Side-chain replacements in a minibinder against a Campylobacter coli formyltransferase family protein

The target was a formyltransferase family protein from Campylobacter coli.

Target sequence: MKFKKYIVVGESRVALKCQKVLENFFNDKVELIKSIDAKDEILNAFKDCLIISVHNRYIFKAPCIEKNTIINCHSALLPKHKGMNARIWAIYEGDEKSGITWHKVDYGIDTGDILVQKEIDIDETTTSLKLLNLQHELAANSLQECLENYFKNKTTKQNNKNGGGDITIKRICQMEVI

Starting binder sequence: MMSEEEKEKRRKILEELERLQEEAAEASKKLEEAKKSGKASDADIADLKAKLREKNREAALYEALLEALQ

This is the structural model for those sequences.
Amino acid sequence: MKFKKYIVVGESRVALKCQKVLENFFNDKVELIKSIDAKDEILNAFKDCLIISVHNRYIFKAPCIEKNTIINCHSALLPKHKGMNARIWAIYEGDEKSGITWHKVDYGIDTGDILVQKEIDIDETTTSLKLLNLQHELAANSLQECLENYFKNKTTKQNNKNGGGDITIKRICQMEVI
Amino acid sequence: MMSEEEKEKRRKILEELERLQEEAAEASKKLEEAKKSGKASDADIADLKAKLREKNREAALYEALLEALQ
Repeated sequence: MKFKKYIVVGESRVALKCQKVLENFFNDKVELIKSIDAKDEILNAFKDCLIISVHNRYIFKAPCIEKNTIINCHSALLPKHKGMNARIWAIYEGDEKSGITWHKVDYGIDTGDILVQKEIDIDETTTSLKLLNLQHELAANSLQECLENYFKNKTTKQNNKNGGGDITIKRICQMEVI
Repeated sequence: MMSEEEKEKRRKILEELERLQEEAAEASKKLEEAKKSGKASDADIADLKAKLREKNREAALYEALLEALQ
């Protein structure tokens, strides 16, 4: 039950909050790498690390995934809304609920085993920014539970039968600005 | 590094996003006023909710387009 290093990859205040949660949980130093500064030369060099990804656009590659434990927070109730802009698609499609999912990173996009899910109700007043703020609060507030579930091997496998991995990206690409 | 064409496209999208956000704020205010008055029918409230949802949906679309240009 130990890692050589603890790392947060992410942006904004939520990444700082998650860094603090990790520092408290492990009583150890935690490195913060901003998403905009993340690159293969840095991330693929880590070995035997725990990496927490939150508010992060960098895509982890096989060398990093194979050598480390990576846990990501996705801005949807997986398996729904895999891929980019899940927050925006929940609002666009008129969903009644959104949320966050902490999951293990495997080679697929948002396909790994689920550690924690937290729901957020959406109504007509819910803007993209309001939902973002709610998701970030839930992410920070649920990371301790996520870590506890990880060490207890308490996970839920995702149902990947629907093949929805890139649907969100394709919908954005197919839309035209008028 | 964005081209001048991409900068202009981004500027137009941002202007539209700001307009939609202002319209959403106005729709939200009208909805709250109708709820507080107690005189609006259920149909009137539903219509105002639909308008607010439409504005927030349109704004979210423009946010996605803006992010795609970054």

None of these binders was made or assayed; all structures and binding effects are computed predictions.

(1) The Y62F mutant looked, in prediction, like neither a better nor a worse binder than the starting design. Y62, on the binder's second helix, lay against target V177, and phenylalanine did the same. The hydroxyl therefore seemed dispensable at this nonpolar contact. The starting sequence remained the working design.

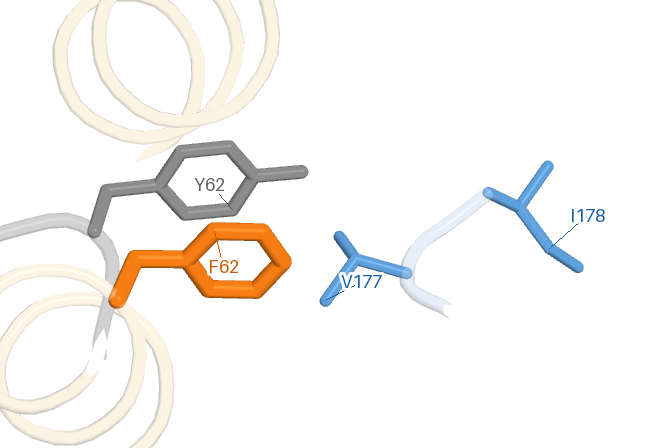
Y62F near target V177 and I178, with the old side chain in gray, the new one in orange and target residues in blue. Throughout, dashed lines are the polar contacts of just the one model drawn; the text counts only contacts that most of the models share.

(2) Predicted binding after R53E/R57F/A60K deteriorated. In the working design, these helix 2 residues met different parts of the target: R53 rested on loop residue E124, R57 packed against and hydrogen-bonded to Y92, and A60 touched I91. The mutant could not be placed reliably. An acid beside E124, a lost hydrogen bond or crowding by lysine could each have contributed.

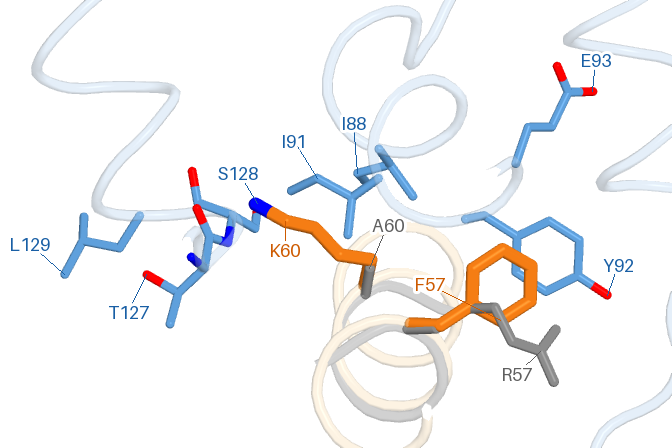
R57F and A60K, overlaid on the earlier design's pose, near target I88, I91, Y92 and T127.

(3) For L52V/R53K/R57V, the computed call was worse. Binder L52 had covered target E124 and T125, with R53 also on E124 and R57 on Y92. Every replacement shortened a side chain, and valine is less suited to a helix than leucine or arginine. With no dependable model of the complex, their effects could not be separated.

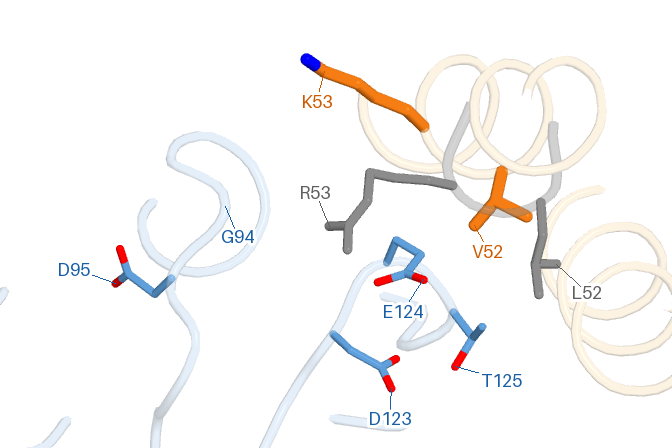
L52V and R53K near target D123, E124 and T125.

(4) The K49H mutant was predicted to bind less well than the working design. K49, on helix 2, had lain against target E124, and the binding mode became uncertain with histidine. A long, flexible, positive side chain may suit this acidic loop better than a shorter, largely neutral ring.

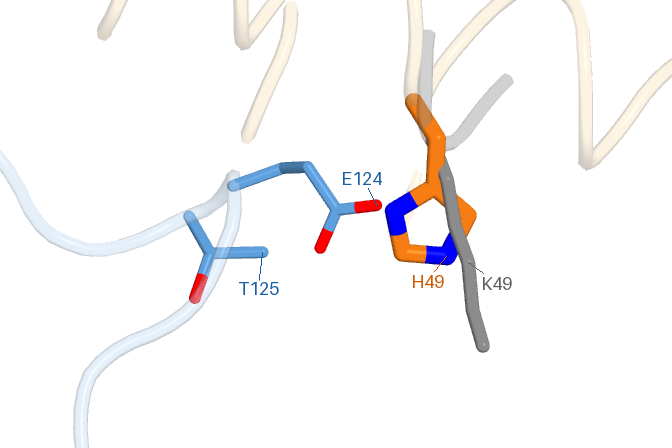
K49H beside target E124 and T125.

(5) Modelled binding after L52R deteriorated sharply. The leucine had packed against target E124 and T125, whereas the arginine mutant had no well-defined position on the target. Positive charge near E124 was thus not helpful everywhere, perhaps because this spot could not accommodate so long a side chain.

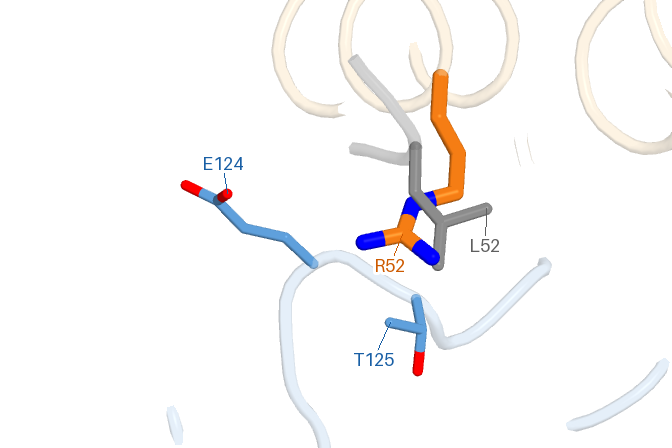
L52R beside target E124 and T125.

(6) For L52Q/E63L/A64V, the predicted call was far worse. Besides altering the binder's L52 contact with the loop, this mutant removed E63, which had formed a salt bridge with target R87 and a hydrogen bond with S128. It also put a β-branched residue where A64 had touched target I88. Leucine cannot make those polar bonds, but the complex was too uncertain to single out a cause.

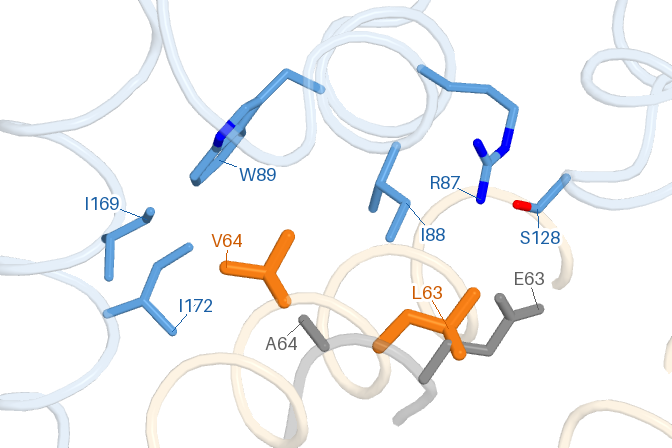
E63L and A64V near target R87, I88, W89 and S128.

(7) The R53Q mutant looked like a weaker binder than the working design in the prediction. Binder R53 had packed on target E124, and no trustworthy arrangement emerged with glutamine. Although the arginine had formed no salt bridge, its length or its charge near the acidic loop may have mattered.

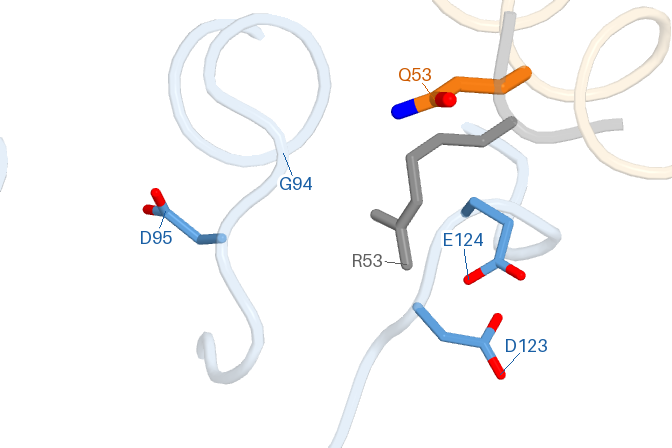
R53Q near target D95, D123 and E124.

(8) Computed binding after A60G deteriorated. The methyl group of binder A60 had rested on I91 in a target helix, and without it the placement was unresolved. Glycine probably cost both this small hydrophobic contact and some stability in helix 2. The starting sequence was still the working design.

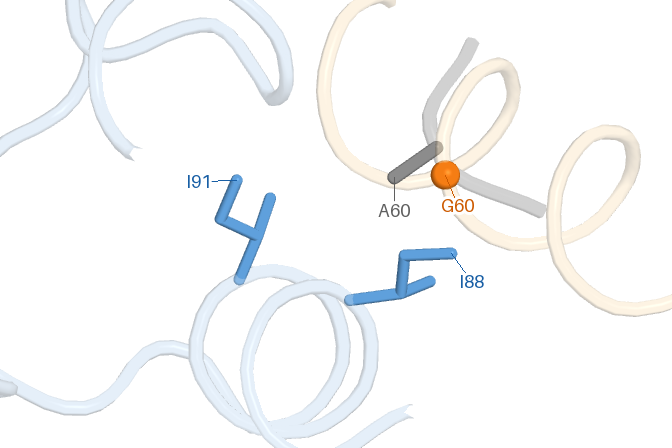
A60G near target I88 and I91.

(9) For A64L, the predicted call was far better. Binder A64 had touched only target I88, while leucine reached I88, W89 and Y92. The larger side chain appeared to fill a hydrophobic, partly aromatic patch that alanine had left underused. The gain came despite loss of the salt bridge between binder E63 and target R87. This mutant became the working design.

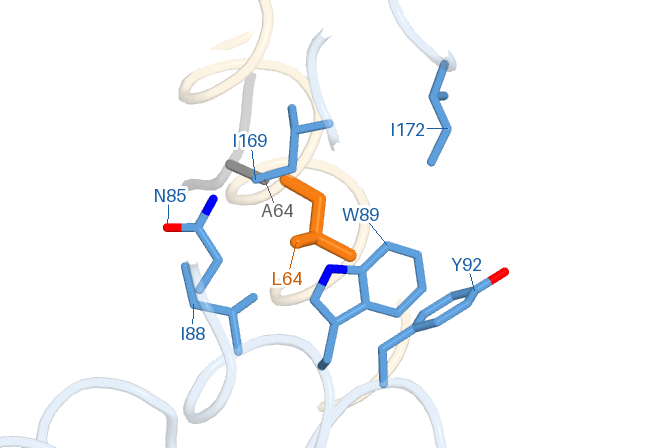
A64L among target I88, W89, Y92 and I172.

(10) The K12Q mutant was predicted to bind neither better nor worse than the working design. K12, on helix 1, had no consistent contact with the target, and glutamine only grazed target I178. The position seemed peripheral, and the replacement was not kept.

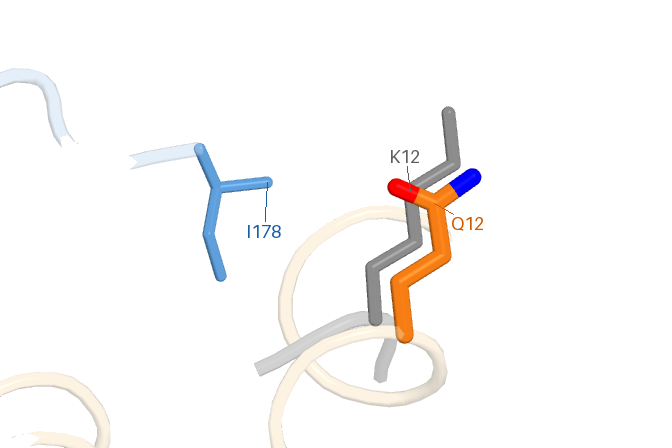
K12Q near target I178.

(11) Predicted binding after L52T remained comparable. Threonine retained the leucine's contacts with target E124 and T125, and the salt bridge from binder E63 to target R87 returned without a net benefit. A compact polar residue was therefore acceptable here. The earlier losses with valine and glutamine had involved other replacements and lacked L64, so they were not directly comparable. L52 was retained.

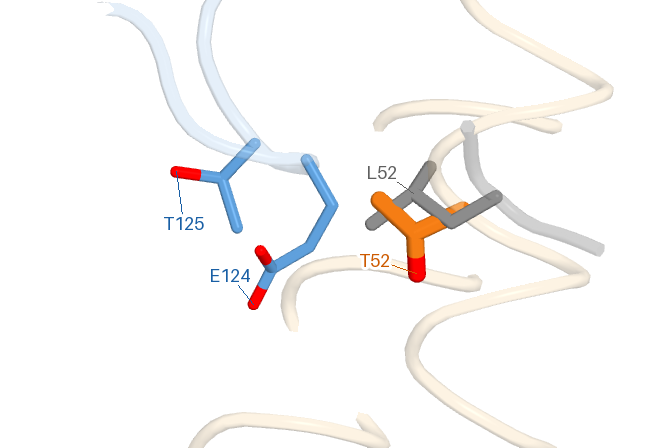
L52T beside target E124 and T125.

(12) For N56H/R57V/E67D, the computed call was worse. On helix 2, H56 kept the asparagine's hydrogen bond to the target E124 backbone and its packing on T127, and added T126. V57 still touched target Y92. D67 preserved the glutamate's salt bridge with target R57 and hydrogen-bonded to target N85, where E67 had only packed. Elsewhere, binder L52 lost T125, while L61 gained M175 and L64 gained N85. These largely preserved contacts did not readily explain the decline.

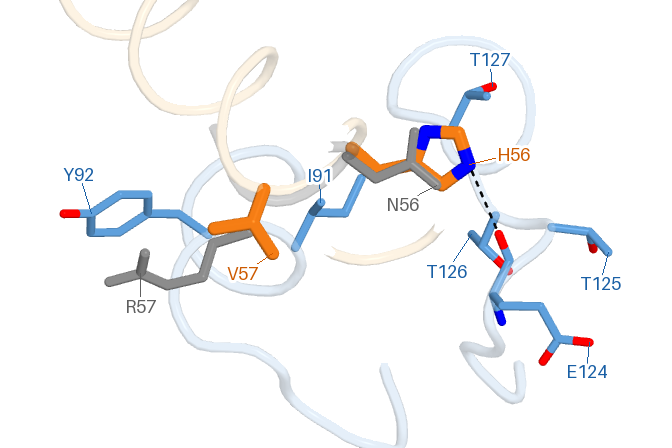
N56H and R57V near target Y92, E124, T126 and T127.

(13) The L64I mutant looked like a poorer binder than the working design, as modelled. Isoleucine contacted target I88, W89 and Y92, as leucine had, and also reached I172, so missing contacts were not the explanation. Its β-branched shape may have fitted the patch or the binder helix less comfortably. L64 was retained.

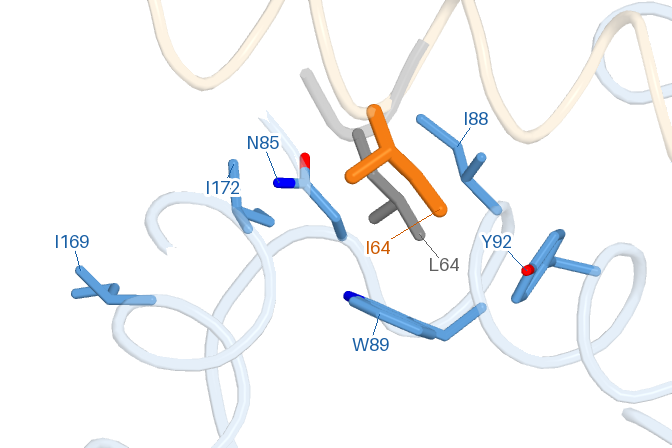
L64I among target I88, W89, Y92 and I172.

(14) Predicted binding after K12Q/S28R/L61K improved. On helix 2, K61 kept the leucine's contact with target Y92 and extended to M175, plausibly through its long aliphatic stem. On helix 1, Q12 made no persistent contact, and R28 replaced a noncontacting serine with a positive charge near target K130, an ordinarily unfavorable pairing. Since K12Q alone had made little difference, S28R or L61K was the likelier source, but neither was isolated. All three were carried into the working design.

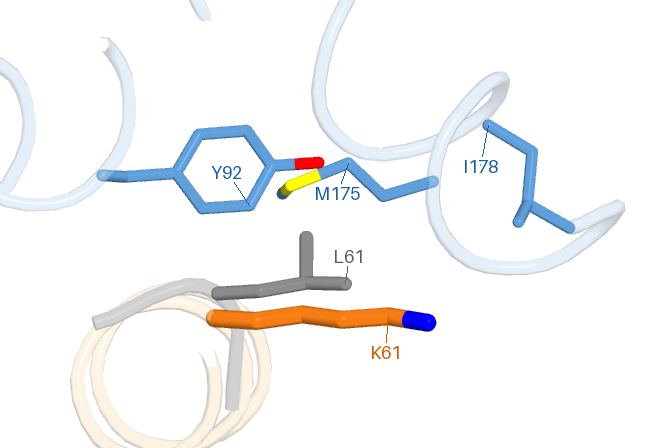
L61K near target Y92, M175 and I178.

(15) For R57N/L64F/E67Q, the predicted call was far worse. Binder R57 had packed on target Y92, L64 had sat among I88, W89, Y92, I172 and M175, and E67 had paired with target R57 beside N85. The mutant gave no reliable complex. Phenylalanine may have overfilled the patch, glutamine could not form the salt bridge, and asparagine offered Y92 less surface, but their shares were unknown. The working design was unchanged.

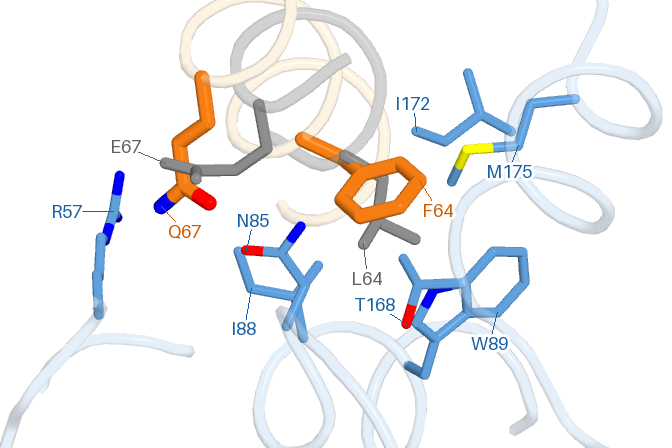
L64F and E67Q near target R57, N85, I88, W89 and I172.

The best design was mutant 14, which carried K12Q/S28R/L61K/A64L. It was predicted to bind far better than the starting design, with a confidently modelled interface.

Final binder sequence: MMSEEEKEKRRQILEELERLQEEAAEARKKLEEAKKSGKASDADIADLKAKLREKNREAAKYELLLEALQ

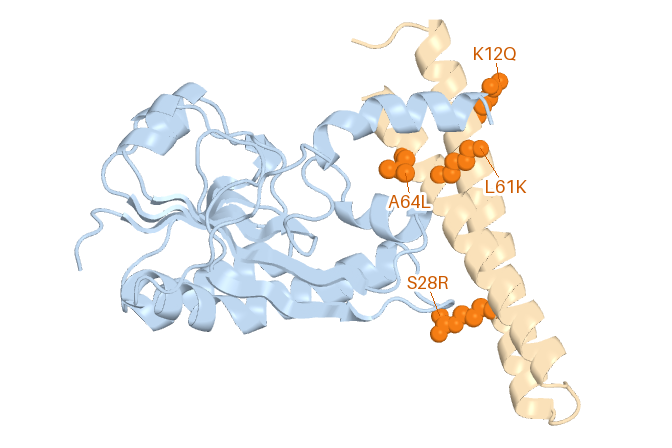
The final complex, with the target in pale blue, the binder in pale orange and side chains that differ from the start as orange spheres.

Overall, the predictions favored a binder whose second helix spanned the target's hydrophobic patch and its acidic loop. The clearest preference was for leucine at binder position 64, against target I88, W89, Y92, I172 and M175. Alanine appeared too small there, and isoleucine fared worse despite its equal size. Nearby, alanine was preferred to glycine at position 60 against target I91, and lysine at 61 was compatible with Y92 and M175.

At the loop around target E124, the predictions favored long, basic side chains at binder positions 49 and 53, with leucine or threonine at 52. The best design also kept N56 bonded to the E124 backbone, binder R57 on Y92, E63 bonded to S128 and E67 paired with target R57. These last four binder residues were changed only in combinations, all predicted to bind worse, so their individual importance remained uncertain. Positions 12 and 62 tolerated the replacements tried. The changes that the predictions most directly argued against were arginine at 52, histidine at 49, glutamine at 53, glycine at 60 and isoleucine at 64.